Changes to a minibinder against a YoeB family toxin

Target, a type II toxin-antitoxin system YoeB family toxin from Lactiplantibacillus: MIFESLDEIEKLPVKYQVIPYKKVVTKDLPKLDRLNLRSDFDEIVEILRRKPQAHLRHNEKLSGYTSQGQRSMRINQKHRVVFSIGKTEVFIWSAWGHYTKR

Starting binder, 92 residues: KVKLSVEQKRALRDAIEAIDDFFAFDLDPEGGNGSPEVLALEDAVFERIYALLEALGLEDVLIGTDPDDPDFELNKPATPAEARRASRRFLQ

Modelled complex:
């Protein structure tokens, strides 16, 4: 099965440090807070710190001119969390707006 | 390839970000404002903007990679103090 449940993911141990870019903490999160979307963002972070390749929130690999091994998960139909997976870190590059075309 | 100053690139990025903010300022993130037809039109707007930037050699406007851009520092990982202030979940 290529899909997983949040309940199962939340039982997994924390394996990654989630490290946001400065844009995320200074620009993106305040905007998400204004729209009451912080809980959706927080749920994504809980997934990322345990199993960032989990098939949840439409997790997909990004392509195009900005592709540096980045992936995205959806906050909603309009906003995505863009992230990359390192050995022991997950970097969040963006949490607001659209990624370029796929 | 078109050459723009740092100030011109920032003005262009600010305009694109304002358009993105306008489309994203949706009071019902799961409801009618996000119909498939509206979302498709929104995607088409950004697809055309990005294609224009690529055709002009200006794709770096979107990623803020110019060191002289005041927003250049925003494209770096947050410090531990900044991250922890934003969420207990970071850096854990």
């Amino acid at each position: 099965m290529i899909f997983e449940s949040l309940d199962e993911i939340e039982k997994l141990p924390v394996k990654y440090q989630v490290i946001p870019y400065k844009k995320v903490v200074t620009k993106d999160l305040p905007k998400l807070d204004r729209l009451n979307l912080r809980s959706d963002f927080d749920e994504i972070v809980e997934i990322l710190r345990r199993k960032p390749q989990a098939h949840l929130r439409h997790n997909e690999k990004l392509s195009g001119y900005t592709s540096q091994g980045q992936r995205s998960m959806r906050i909603n139909q309009k906003h995505r969390v863009v992230f990359s997976i390192g050995k022991t870190e997950v970097f969040i590059w963006s949490a607001w707006g659209h990624y370029t075309k796929r | 390839k078109v050459k723009l100053s740092v100030e011109q690139k920032r003005a262009l990025r600010d305009a694109i970000e304002a358009i993105d903010d306008f489309f994203a300022f949706d009071l019902d993130p799961e409801g009618g404002n996000g119909s498939p037809e509206v979302l498709a039109l929104e995607d088409a707007v950004f697809e055309r903007i990005y294609a224009l930037l690529e055709a002009l050699g200006l794709e770096d406007v979107l990623i803020g990679t110019d060191p002289d851009d005041p927003d250049f520092e925003l494209n770096k990982p947050a410090t531990p103090a900044e991250a922890r202030r934003a969420s207990r979940r970071f850096l854990q």

The site has two main parts. Binder helices 1 and 2 face target K27, K31, R34, L35, K78, W96 and H98. A long binder loop, helix 4 and the tail follow target Q17 to K23 and reach the helical surface around target F41 to R49.

All structures and outcomes here are computed, and none is confirmed by experiment. Each trial changes the binder and compares it with the baseline, the best design so far.

Trial 1. The change is D21N, in helix 1, where D21 forms a salt bridge with target K31 and a hydrogen bond with target W96. For target binding, D21N is predicted to be detrimental. The variant has no reliable placement on the target. Asparagine keeps the size of aspartate but drops its charge, so the loss of pairing with K31 is a likely cause. The baseline stays.

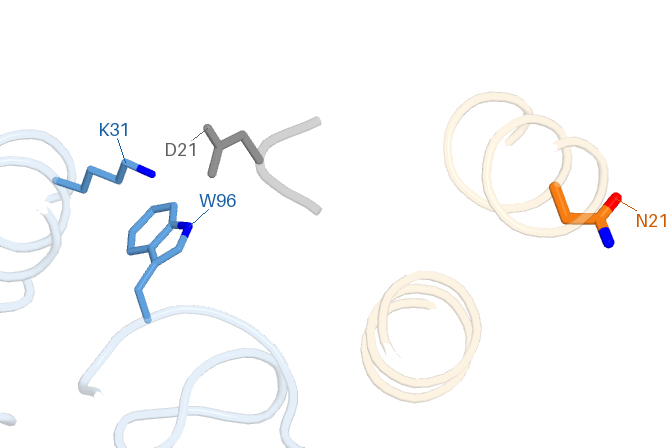
D21N laid onto the earlier pose near target K31 and W96, with the old side chain gray, the new one orange and target residues blue. In every panel, a dashed line is a polar contact in that particular model; the discussion ignores those that don't recur across predictions.

Trial 2. K76R and Q92N are made together. Loop residue K76 shares a backbone hydrogen bond with target K22, and terminal Q92 hydrogen-bonds to target R49. The modelled interaction loses strength against the baseline. R76 keeps the backbone bond, while the shorter N92 holds R49 through its backbone. Binder E82 gains a salt bridge with K22, and binder A78 stops resting against that lysine. Neither change can be singled out, and both are dropped.

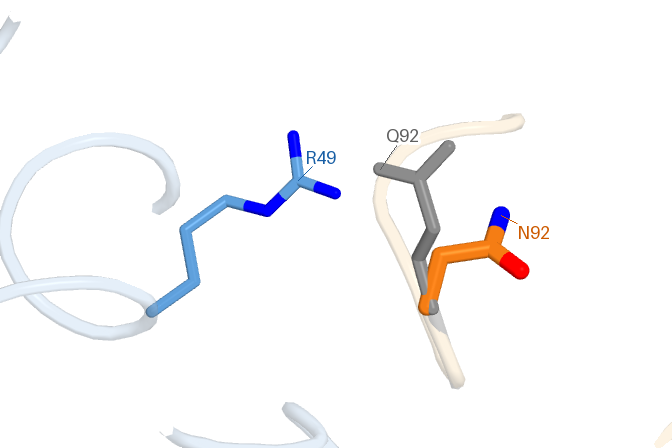
Q92N beside target R49.

Trial 3. N75Q and P77F both fall in the long loop. N75 only grazes target Y21, while P77 sits against target Y21 and F91. The prediction for the pair is a far worse binder. No dependable complex emerges. Phenylalanine is much bulkier than proline and frees the backbone, which could disturb the fit, but this trial cannot separate the two changes. Neither is kept.

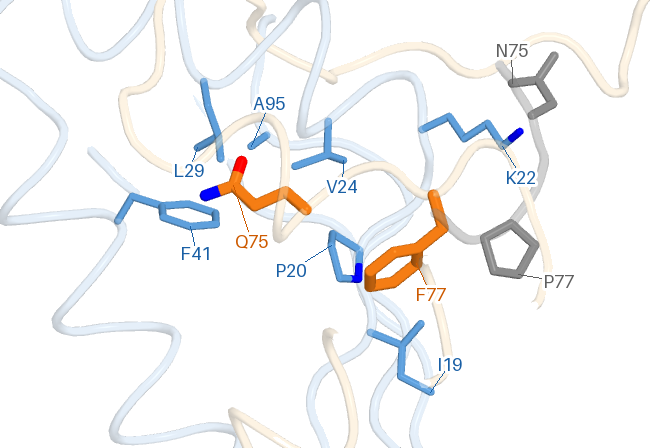
P77F and N75Q laid onto the earlier pose, with target residues including I19, P20, K22 and F41.

Trial 4. A78D changes a loop alanine that lies against target P20 and K22 and shares a backbone hydrogen bond with P20. Its computed binding is far weaker than that of the baseline. The variant's position on the target is uncertain. A carboxylate probably costs too much to bury where a methyl group fits closely, even with a lysine nearby. A78 stays.

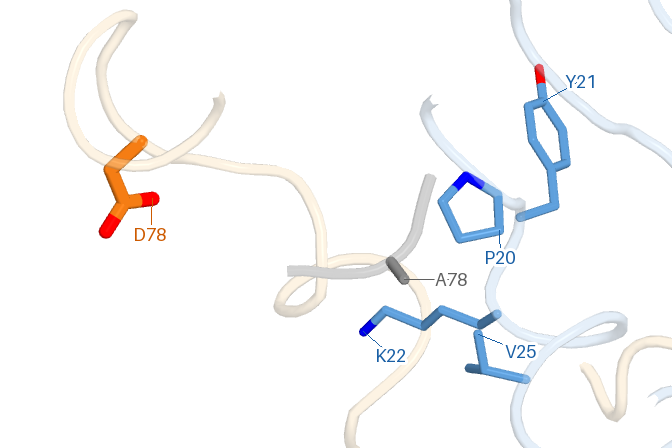
A78D laid onto the earlier pose, among target P20, Y21, K22 and V25.

Trial 5. G64P changes a loop glycine just past helix 3 that has no lasting contact with the target. Predicted affinity goes up. P64 also makes no lasting contact, but helix 1 adjusts: binder D20 takes over from D21 in hydrogen bonding to target W96, and binder F25 now meets target K31. Proline may stiffen the loop in a useful shape, an indirect effect that the contacts cannot establish. G64P enters the baseline.

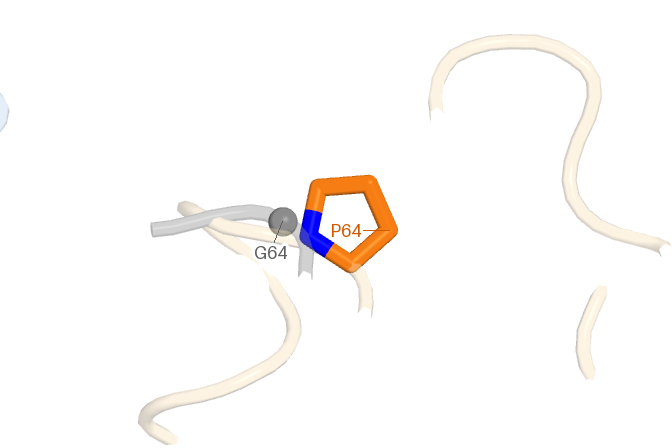
G64P, with no target residue close enough to draw.

Trial 6. L62Q changes a helix 3 leucine with no persistent target contact. As far as binding goes, the change is predicted to be strongly detrimental. The variant does not settle into a trustworthy pose. No lost target contact explains this; the leucine may support the binder's own hydrophobic packing, which polar glutamine would weaken. L62 is retained.

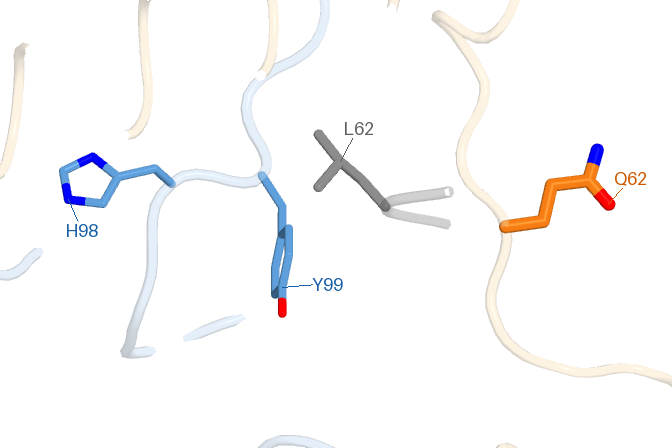
L62Q laid onto the earlier pose, with target H98 and Y99.

Trial 7. D21N is now made on the baseline carrying P64, where D21 has its salt bridge with target K31 but no bond to target W96. The predicted interaction loses a great deal of strength. N21 has no stable contact, binder D20 and A24 let go of W96, and binder F25 leaves K31. Together with trial 1, this suggests that the charge at position 21 anchors this stretch of helix 1. The change is discarded.

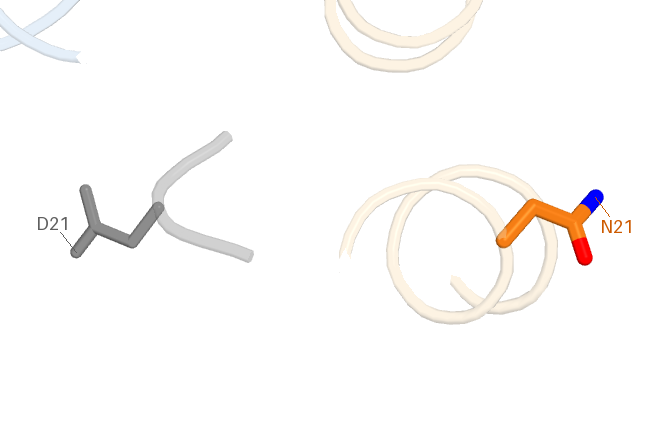
D21N, with the old binder laid onto the new pose and no target residue near enough to show.

Trial 8. F90M changes the tail phenylalanine that nestles among target V18, P20, L29 and F41. The result is a worse binder, by prediction. M90 keeps V18, P20 and F41 and touches target V45, but misses L29, and neighbouring binder R89 lies less closely against target D42. A flexible methionine probably fills this hydrophobic pocket less well than a flat ring. F90 stays.

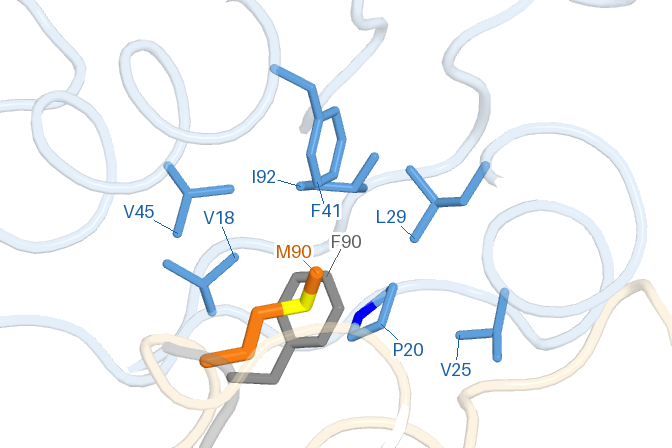
F90M among target V18, P20, L29, F41 and V45.

Trial 9. F25N replaces a helix 1 ring that lies against target K31, R34, L35 and W96. Modelled binding is about on par with the baseline. N25 touches only W96, but new hydrogen bonds run from binder D21 to target W96, from binder D20 to the target H98 backbone, and from the binder A24 backbone to target H79. These may offset the lost packing and other lost contacts, including the D20 bond to W96. The baseline keeps F25.

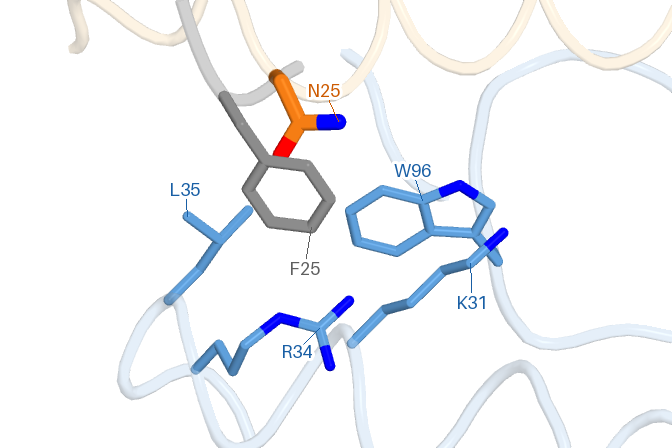
F25N beside target K31, R34, L35 and W96.

Trial 10. L74T changes a loop leucine that rests against target K22, K23 and K27 and shares a backbone hydrogen bond with K23. Predicted affinity falls sharply. T74 keeps the bond and the packing at K23 but reaches neither of the other lysines, and more distant contacts with target N76, W96 and H98 are lost. Leucine likely covers the hydrocarbon stems of the lysines in a way that short, polar threonine cannot. L74 remains.

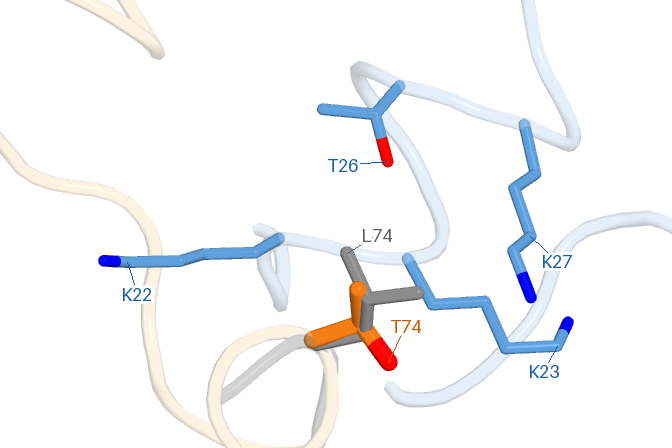
L74T with target K22, K23, T26 and K27.

Trial 11. D14K and L91G are made together. D14, in helix 1, has no regular target partner. L91, in the tail, leans on target I19 and hydrogen-bonds through its backbone to target Q17 and V18. For binding, the pair is predicted to be beneficial. K14 lies near the like charge of target K27, G91 keeps only the V18 bond, and binder Y50 gains contact with target Y99. The local contacts do not explain the gain, and neither change can be credited alone. Both enter the baseline.

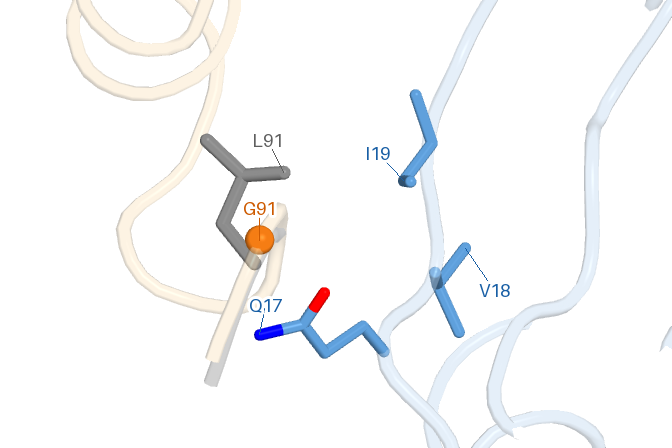
L91G beside target Q17, V18 and I19.

Trial 12. N75Q is made alone, at a loop position that only brushes target Y21 and K23. The computed interaction keeps roughly the strength of the baseline. Q75 still skims Y21, and the binder G91 backbone bonds to target Q17. This peripheral position seems to accept either amide, which points to P77F as the likelier problem in trial 3, although the baseline has since changed. N75 stays.

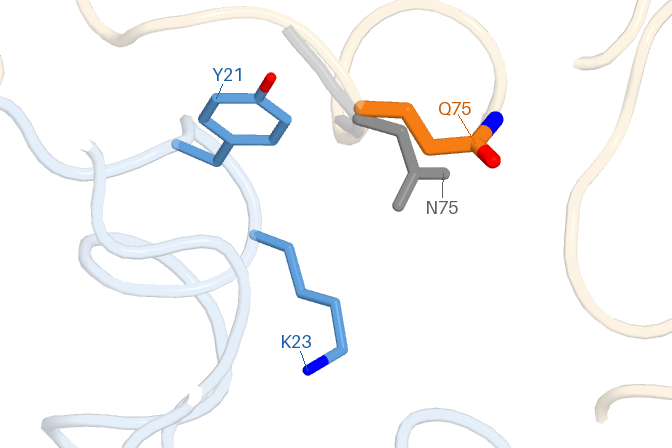
N75Q near target Y21 and K23.

Trial 13. A24V and E73P are combined. A24, in helix 1, sits against target W96, and loop residue E73 forms a salt bridge with target K22. The pair gives a far worse predicted binder. V24 touches target L35 and K78 as well as W96, while P73 loses the salt bridge and hardly reaches K22. Crowding by valine, the missing charge or a loop distorted by proline could each contribute. Both changes are dropped.

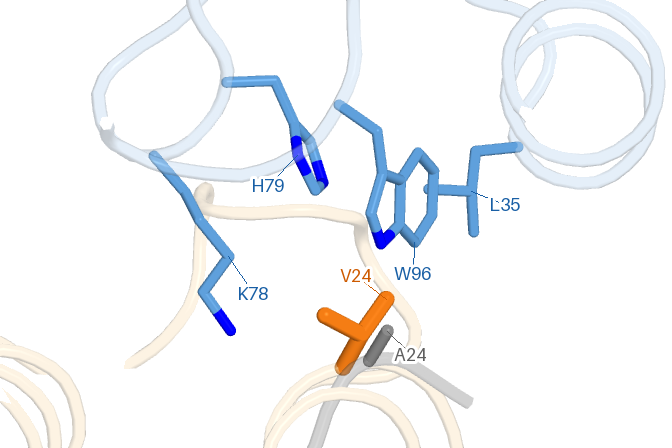
A24V among target L35, K78, H79 and W96.

Trial 14. F25Y adds a hydroxyl to the ring that contacts target K31, R34, L35 and W96. This variant's binding is predicted to be weaker than the baseline's. Y25 hydrogen-bonds to R34 and keeps L35 and W96, but leaves K31. The bonds around W96 rearrange, and binder E17 loses its salt bridge with target K27. Accommodating the hydroxyl may shift helix 1 at a cost that the new bond does not repay. F25 is kept.

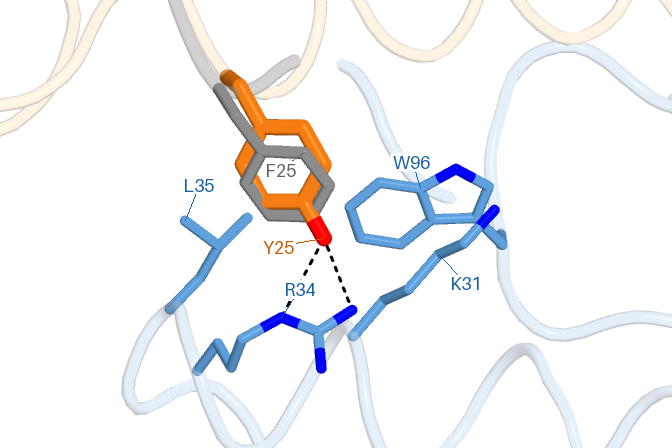
F25Y beside target K31, R34, L35 and W96.

Trial 15. P77T changes the loop proline lying against target Y21 and F91. Expected affinity drops steeply. The variant cannot be placed with confidence. Since both a small polar residue here and a large aromatic one in trial 3 accompany an uncertain pose, proline probably supplies a particular backbone shape along with a compact surface for the target's rings. P77 stays.

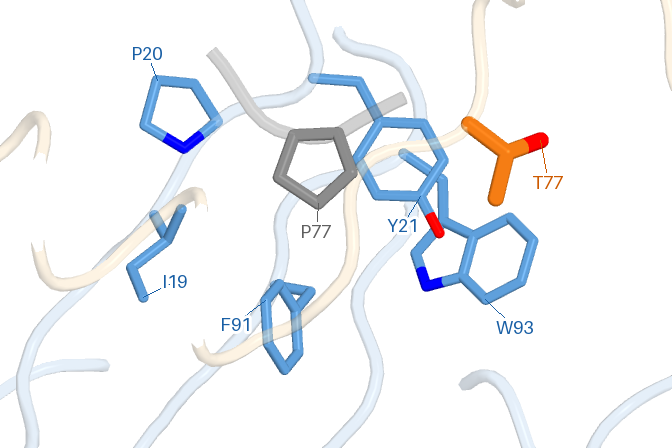
P77T laid onto the earlier pose, with target I19, P20, Y21, F91 and W93.

Trial 16. K76F changes the loop lysine whose backbone bonds to that of target K22. The predicted effect on binding is strongly detrimental. No reliable bound arrangement is found. Phenylalanine could in principle make the same backbone bond, so the contacts leave this unexplained. A bulky hydrophobic ring may upset the loop, whereas the arginine variant in trial 2 keeps the bond. K76 is retained.

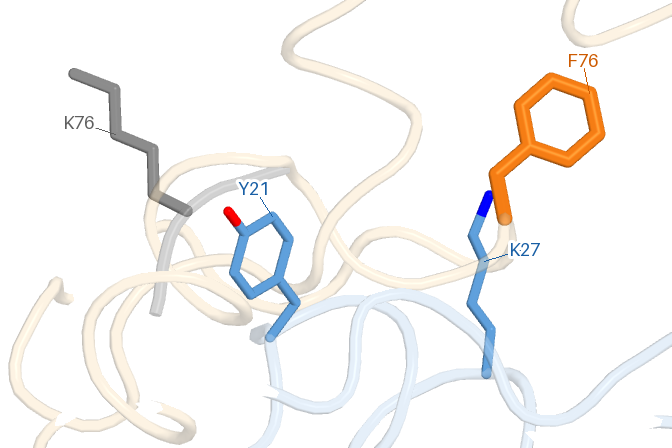
K76F laid onto the earlier pose, near target Y21 and K27.

Trial 17. F25L puts an aliphatic side chain in place of the ring that meets target K31, R34, L35 and W96. The modelled interaction loses strength relative to the baseline. L25 touches only W96, the hydrogen bond to W96 passes from binder D20 to D21, and binder E42 loses packing with target K78. Asparagine gives up the same packing at position 25 with no net predicted cost on an earlier baseline, so the outcome likely depends on how the surrounding contacts adjust. The change is not kept.

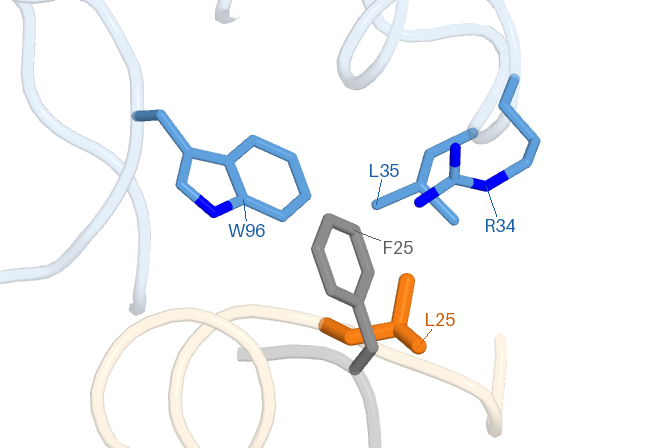
F25L, with the old binder laid onto the new pose, near target R34, L35 and W96.

Trial 18. A83K lengthens a helix 4 alanine that rests on target P20. The prediction is a worse binder. K83 keeps P20 and hydrogen-bonds to the target V18 backbone, but binder G91 loses its own bond to V18, and binder R89 loses packing with target V45 and E46. The lysine appears to compete with the tail for the same strand edge. A83 stays.

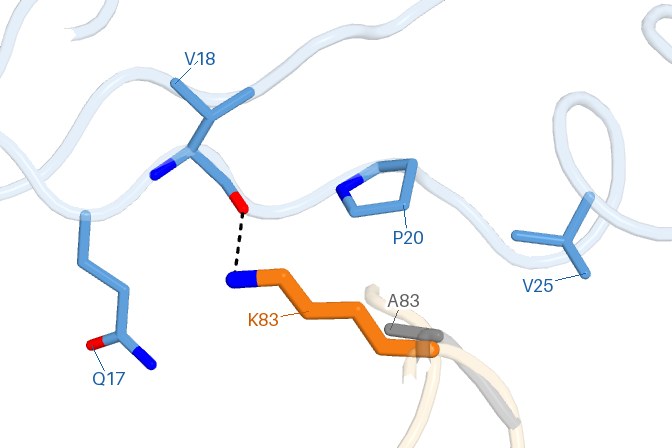
A83K with target Q17, V18, P20 and V25.

The best design overall carries D14K, G64P and L91G. It has a confidently modelled interface and is predicted to bind far better than the start.

Final binder: KVKLSVEQKRALRKAIEAIDDFFAFDLDPEGGNGSPEVLALEDAVFERIYALLEALGLEDVLIPTDPDDPDFELNKPATPAEARRASRRFGQ

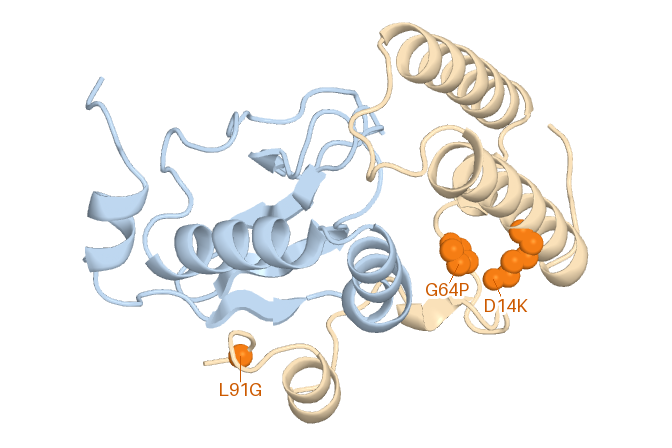
The final complex, with the target pale blue, the binder pale orange and side chains that differ from the start as orange spheres.

The predictions favor a binder whose loop follows target P20 to K23 closely, with backbone hydrogen bonds from positions 74, 76 and 78. They favor leucine at 74 across the lysine stems, proline at 77 against target Y21 and F91, and small alanines at 78 and 83 against target P20. In the tail, phenylalanine at 90 suits the hydrophobic pocket around target V18, L29 and F41. Binder R89 pairs with target D42 and E46, and position 91 can bond to V18 without a side chain.

On helix 1, they favor a negative charge at 21 facing target K31. Phenylalanine at 25 does better than tyrosine or leucine, though asparagine is tolerated. Away from direct contact, they favor leucine at 62 and proline at 64. Lysine at 14 and glycine at 91 are supported only as a pair.

The predictions argue against neutralizing D21, shortening L74, replacing P77, putting an aromatic ring at 76, or placing larger charged side chains against target P20. An added hydrogen bond, as with F25Y or A83K, is not expected to help when it comes at the expense of existing contacts.